Student: The target is the immunity protein Imm1 from Bacteroidota: MIGAQFLIEDFKSDSNINDYKPYFLDYEANINEYSNSGYFEYKNEEGGDITLFFVAVNGKFSLRYDDNIPNSSSEPSYYSIGNPDSINQIIDAGDENMIPLGSLLDADTAWLVINEFFEHPKQKSTSIKWVNAEQLDWDGVE

The starting nanobody, numbered sequentially along its chain, is: QVQLQESGGGLVQPGGSLRLSCAASGTDFDINAMGWYRQAPGKERELVASIAVTGVTVYAESVEGRFTISRDNVKNTLYLQMNSLKPEDTAMYYCRDFLYDSWGQGTQVTVSS

Here is the predicted structure of the unmutated complex.
Amino acid sequence: MIGAQFLIEDFKSDSNINDYKPYFLDYEANINEYSNSGYFEYKNEEGGDITLFFVAVNGKFSLRYDDNIPNSSSEPSYYSIGNPDSINQIIDAGDENMIPLGSLLDADTAWLVINEFFEHPKQKSTSIKWVNAEQLDWDGVE
Amino acid sequence: QVQLQESGGGLVQPGGSLRLSCAASGTDFDINAMGWYRQAPGKERELVASIAVTGVTVYAESVEGRFTISRDNVKNTLYLQMNSLKPEDTAMYYCRDFLYDSWGQGTQVTVSS
Repeated sequence: MIGAQFLIEDFKSDSNINDYKPYFLDYEANINEYSNSGYFEYKNEEGGDITLFFVAVNGKFSLRYDDNIPNSSSEPSYYSIGNPDSINQIIDAGDENMIPLGSLLDADTAWLVINEFFEHPKQKSTSIKWVNAEQLDWDGVE
Repeated sequence: QVQLQESGGGLVQPGGSLRLSCAASGTDFDINAMGWYRQAPGKERELVASIAVTGVTVYAESVEGRFTISRDNVKNTLYLQMNSLKPEDTAMYYCRDFLYDSWGQGTQVTVSS
């Protein structure tokens, strides 16, 4: 069961992936005036959460995979890599929501990774490359 | 880098079937997420189907139930089985490797009576 915080909508604990398809695959017709972000969440039966965040920029999508392990000081976060040459270029995706420019994926790629999350949330997708957020150059980000 | 070569296109009557193949070669033979795209004259290239490493599949609404994406990881070959073909399926079909963002040269499918 995958929970969803989608744009400005109320959180849904049992979300249907097909509700979100138009936003990702027909972005221009579904642009939201007030939000460009959200997340999908899997509650692990043994505690902890696994979360896939998305941020939309002009029909491309930055993804972040967070594995929140209970009782751990380490909670790794991974950003998608669409363009490795710009992965250290941090941009403001709106309202000081800072993301790596190189983390933006095309819509088809992002949508496939989201489908993988709904089917296999415990397994970080191998359909793309990822970078640990701690390895990024956040200098200049305030 | 991966090199992609499509084959299996041709002329077929409405209601017919074709099977497209996309052979992957190169120095990096990773098993990657792949997809089929098509482009009709005067239209933008569109996703037809994709398949993740995990076997998760996504289909365009217009082809769901008629087309099946699959792959043979031993042969590094992606397939598209196209059944119940319609004239609107006429297009140049391309395969894509999502990890390397690599594309083939395309194979033409023409559905005409």

Tutor: Every structure and every effect on binding here is computed, not measured.

Student: The first step is I31N, in the binder's CDR1, where Ile31 has no stable contact with the target. Is it deleterious to binding?

Tutor: No, it is predicted to be neutral. Asn31 only grazes the target's Thr126, apparently too lightly to matter. The starting design remains the incumbent.

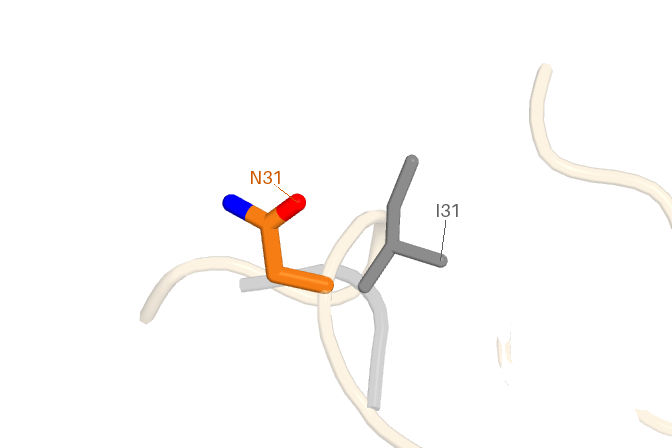
The I31N site, with the old side chain gray and the new one orange; target residues, blue in other close-ups, are too distant to appear. These views use one predicted model apiece and draw its polar contacts as dashes; the discussion ignores those that don't recur across predictions.

Student: Neighbouring Asp30 also lacks a lasting contact. Is D30P likely to be harmful?

Tutor: No, it is predicted to be beneficial, and this becomes the incumbent. Pro30 makes no lasting contact either, so contacts don't explain the gain. Proline restricts the backbone and may steady CDR1.

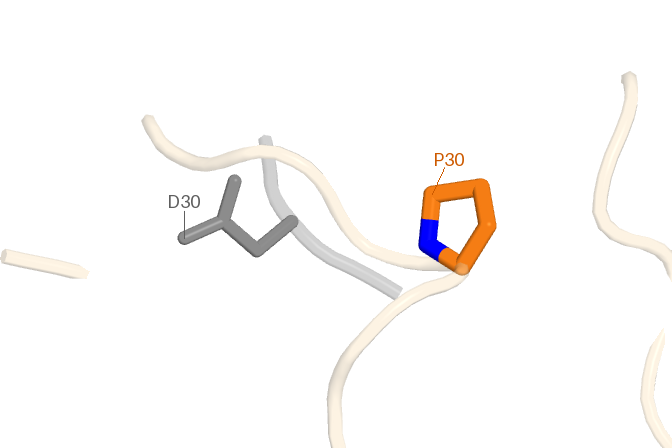
D30P, with the old binder overlaid on the new pose and no target residue near enough to draw.

Student: Arg96 in CDR3 forms a salt bridge with the target's Asp106. With R96Q, would binding get stronger?

Tutor: No, it is expected to weaken sharply, so Arg96 stays. The variant cannot be placed reliably on the target. Glutamine is shorter and uncharged, so losing the charge pair is a plausible cause.

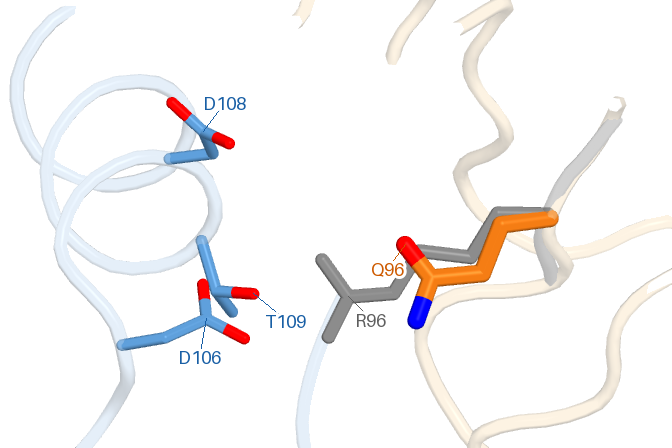
R96Q overlaid on the earlier pose, with target Asp106, Asp108 and Thr109.

Student: Val53 in CDR2 brushes the target's Thr126, and Phe98 in CDR3 rests against its Thr109 and Leu112. Would V53P/F98I be worth keeping?

Tutor: Yes, predicted binding improves, and both mutations join the incumbent. Pro53 sits against the target's Ser127, while Ile98 only skims Thr109, Leu112 and Ser127. The target's Lys21 gains a backbone hydrogen bond with binder Tyr59 and a salt bridge with binder Glu64, while binder Ser50 eases off Leu112. The nanobody may be settling into a slightly different position, but neither mutation can be credited alone.

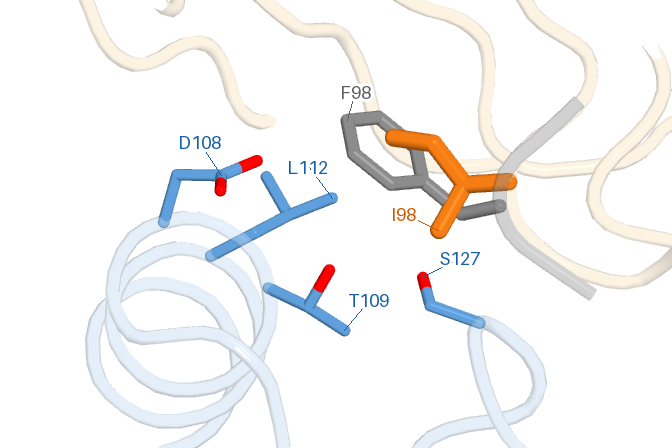
F98I with target Asp108, Thr109, Leu112 and Ser127.

Student: Ala52 in CDR2 lies against the target's Leu112 and Glu116, and binder Arg96 now only grazes Asp106, Asp108 and Thr109. Is A52F/R96P deleterious?

Tutor: Yes, severely so in the prediction, and it is dropped. No dependable pose emerges. Phenylalanine may crowd the target helix, and proline may distort the base of CDR3; either could be responsible.

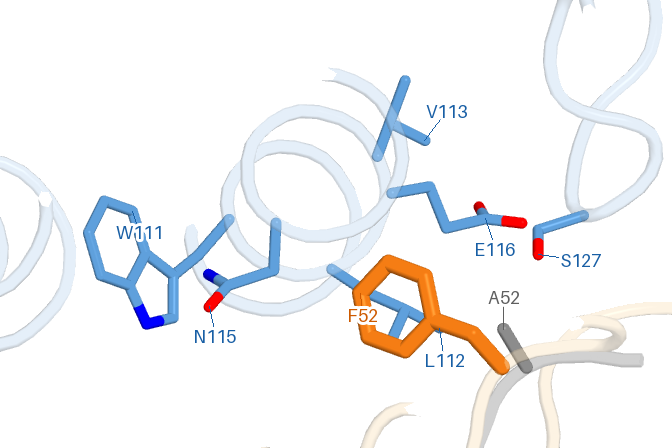
A52F overlaid on the earlier pose, with target residues including Leu112, Glu116 and Ser127.

Student: In CDR2, Ile51 brushes the target's Leu112, and Tyr59 has that backbone hydrogen bond to Lys21. Is I51M/Y59P likely to be harmful?

Tutor: Yes, modelled binding is weaker, so the incumbent stands. Met51 still brushes Leu112, and binder Ser50 leans on it again, but Pro59 keeps only a faint contact with Lys21. Proline may bend the backbone away from the hydrogen bond, though methionine could contribute too.

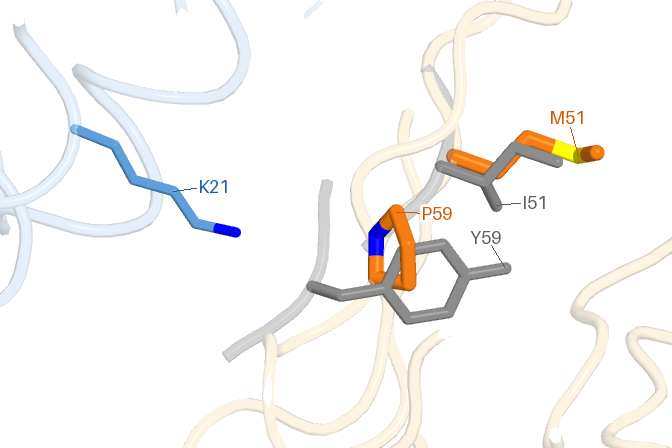
I51M/Y59P with target Lys21.

Student: Also in CDR2, Ser50 lightly touches the target's Leu112, while Thr57 has no regular partner. Would S50D/T57D strengthen binding?

Tutor: No, it is predicted to weaken greatly, and the pair is discarded. The pose is uncertain, but two new carboxylates probably suit this surface poorly: Leu112 is hydrophobic, and nearby Asp108 is already negative.

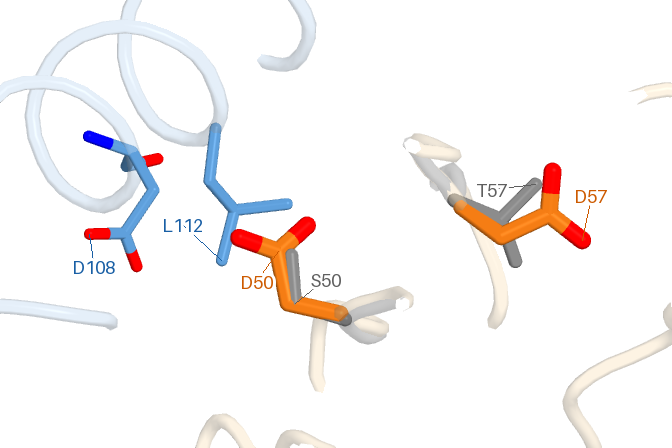
S50D/T57D overlaid on the earlier pose, with target Asp108 and Leu112.

Student: Binder Ala52 meets Leu112 and Glu116, and Thr54 in the same loop rests on the target's His120. Would A52L/T54Y be worth adopting?

Tutor: No, computed binding declines steeply. Leu52 keeps alanine's partners, Tyr54 reaches both His120 and Gln123, and binder Ser50 and Leu99 gain packing against Leu112 and Ser127, respectively. However, framework Tyr37 loses its hydrogen bond and packing with the target's Asp108, and binder Val56 leaves Asn115. The larger side chains may prop the binder away from contacts that matter more.

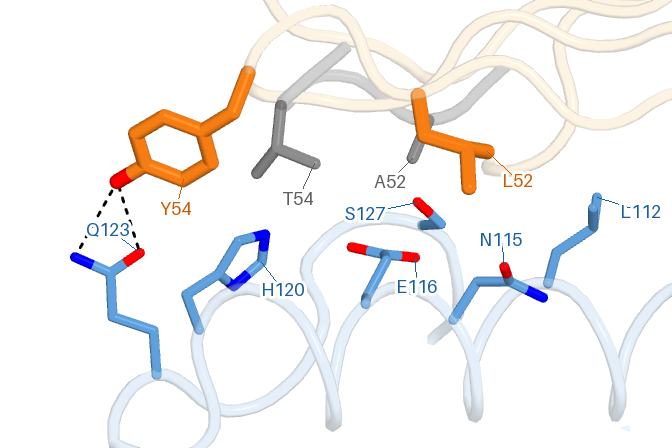
A52L/T54Y with target residues including Leu112, Glu116, His120 and Gln123.

Student: A52S/I98L changes the same alanine, along with binder Ile98, which skims Thr109, Leu112 and Ser127. Is it deleterious?

Tutor: No, it is neutral in the prediction, and the incumbent is retained. Ser52 still meets Leu112 and Glu116, Leu98 skims Thr109 and Leu112, and binder Thr54 gains a hydrogen bond to His120. Serine is probably close enough to alanine in size to fit.

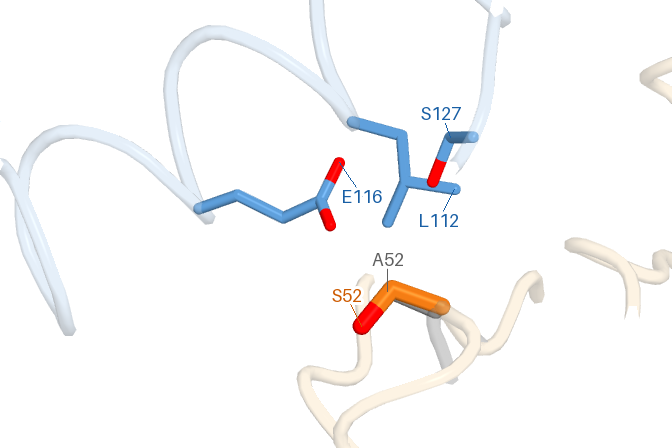
A52S with target Leu112, Glu116 and Ser127.

Student: Val58 in CDR2 nestles against the target's Trp111, Leu112 and Asn115, and Leu99 in CDR3 against its Ile128 and Lys129. Is V58T/L99E likely to do harm?

Tutor: Yes, great harm is predicted, so neither is kept. There is no trustworthy pose. Both mutations put polar groups where hydrocarbon was packed, and any attraction between glutamate and Lys129 apparently fails to compensate.

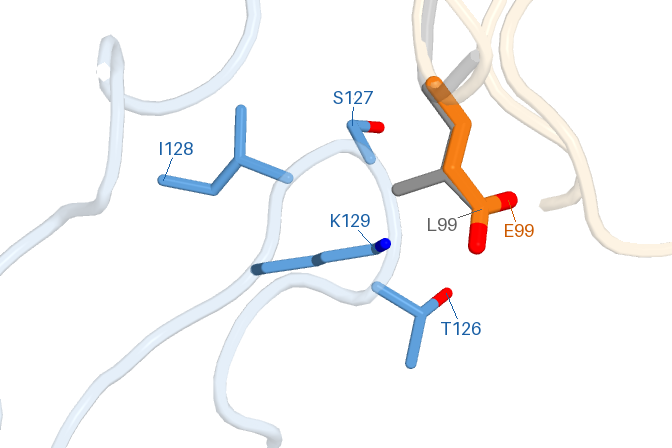
L99E overlaid on the earlier pose, with target Thr126, Ser127, Ile128 and Lys129.

Student: Back to binder Ser50, just touching Leu112, and Ala52, against Leu112 and Glu116. With S50D/A52Y, would binding get stronger?

Tutor: No, it is expected to be much weaker, leaving the incumbent in place. The binder's placement is unreliable. Charge beside Leu112, a large ring at position 52, or both could be at fault, as neither is tested alone.

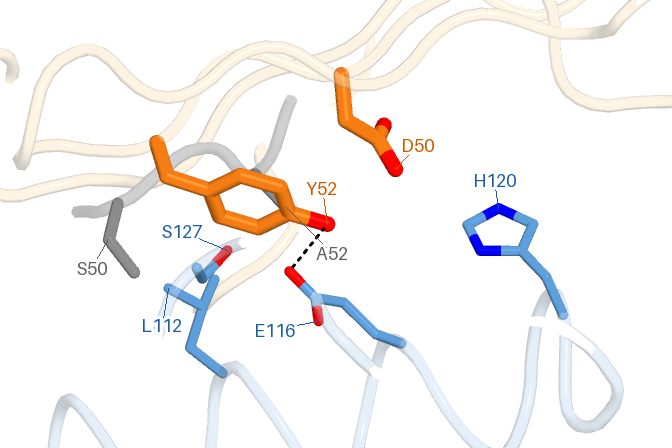
S50D/A52Y with target Leu112, Glu116, His120 and Ser127.

Student: Binder Ile51 makes only glancing contact with Leu112. Would I51P be worth keeping?

Tutor: No, predicted binding falls heavily, with no convincing pose. Losing so light a contact hardly explains that. Proline lacks a backbone NH and may disrupt the strand leading into CDR2.

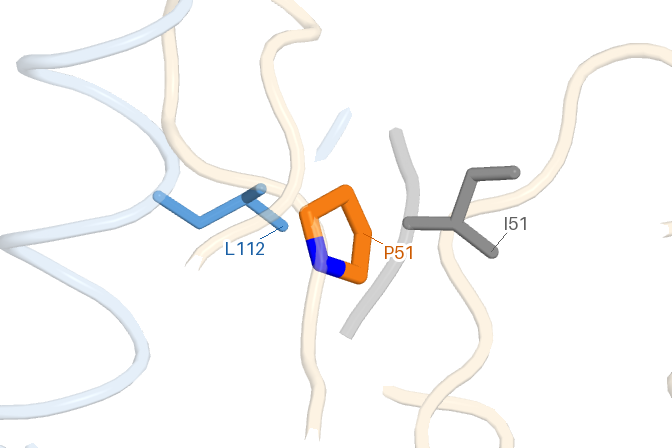
I51P overlaid on the earlier pose, with target Leu112.

Student: S50G/Y59W replaces the binder serine that brushes Leu112 and the tyrosine whose backbone bonds to Lys21. Is it deleterious?

Tutor: Yes, it is modelled as deleterious and is set aside. Gly50 still brushes Leu112 and Trp59 keeps the hydrogen bond, so the contacts offer no explanation. Glycine's flexibility or tryptophan's bulk might be the cost.

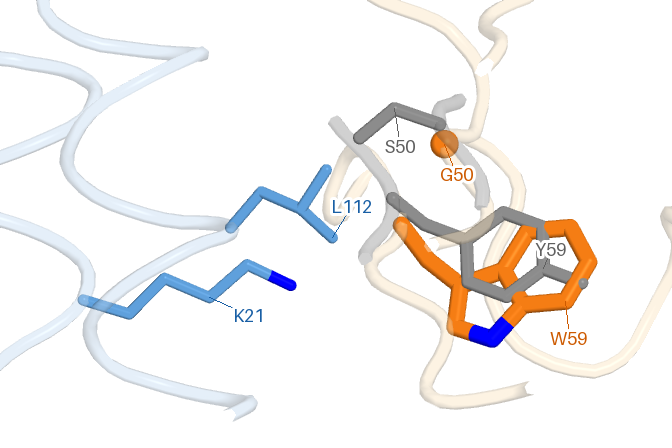
S50G/Y59W with target Lys21 and Leu112.

Student: Ala33 in CDR1 sits against the target's Ser127. Is A33V likely to be harmful?

Tutor: Yes, the predicted loss is large, so alanine stays. The variant has no well-defined placement. Valine adds just two methyl groups, which suggests there is very little spare room here.

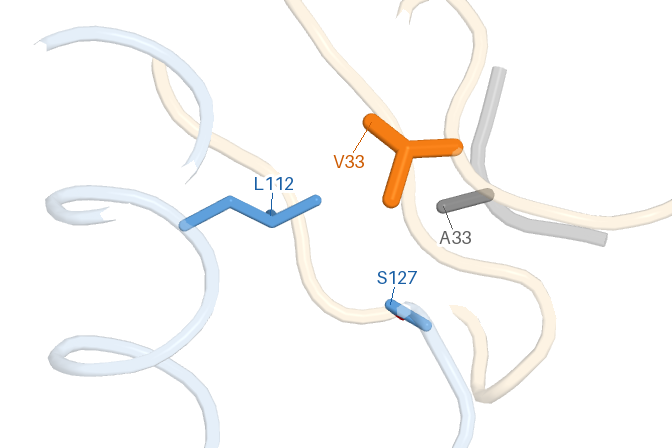
A33V with target Leu112 and Ser127.

Student: A52G/R96S trims the binder alanine facing Leu112 and Glu116, and the arginine grazing Asp106, Asp108 and Thr109. Would binding get stronger?

Tutor: No, it is predicted to weaken drastically, and the pair is rejected. No reliable pose results. Glycine may sacrifice packing and loosen CDR2, while serine removes a positive charge near two target aspartates. Their effects cannot be separated.

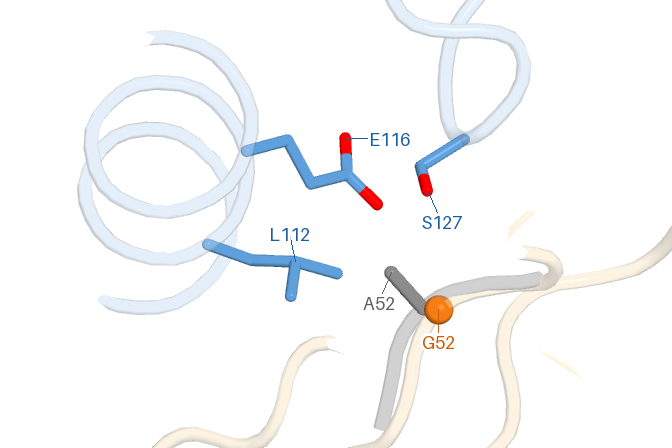
A52G with target Leu112, Glu116 and Ser127.

Student: Which design comes out best overall?

Tutor: The one carrying D30P/V53P/F98I. It has a confidently modelled interface and is predicted to bind far better than the start: QVQLQESGGGLVQPGGSLRLSCAASGTDFPINAMGWYRQAPGKERELVASIAPTGVTVYAESVEGRFTISRDNVKNTLYLQMNSLKPEDTAMYYCRDILYDSWGQGTQVTVSS

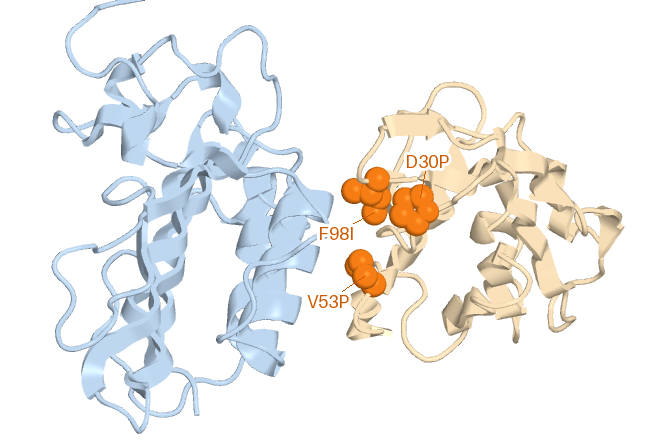
The final complex, with the target pale blue, the binder pale orange and side chains that differ from the start as orange spheres.

Student: What does this target want from a binder?

Tutor: The predictions favor compact, largely nonpolar side chains along the target helix bearing Trp111, Leu112, Asn115, Glu116 and Glu119, supplied by binder Ala52, Val56 and Val58. On the adjoining target loop, binder Thr54 meets His120, Ala33 and Pro53 meet Ser127, and hydrophobic Leu99 covers Ile128 and Lys129.

Polar contacts complete the site. Binder Tyr37 hydrogen-bonds to the target's Asp108, with Leu47 packed alongside, while the target's Lys21 engages the binder's Tyr59 backbone and acidic Glu61 and Glu64. The predictions also favor proline at binder position 30, outside the interface, and arginine at 96, although its final contacts are light.

They disfavor extra bulk at binder position 33 and proline at 51. Judging less certainly from paired mutations, they also favor keeping 52 about the size of alanine or serine, retaining Tyr59, and avoiding acids at 50 and 57 or polar replacements at 58 and 99.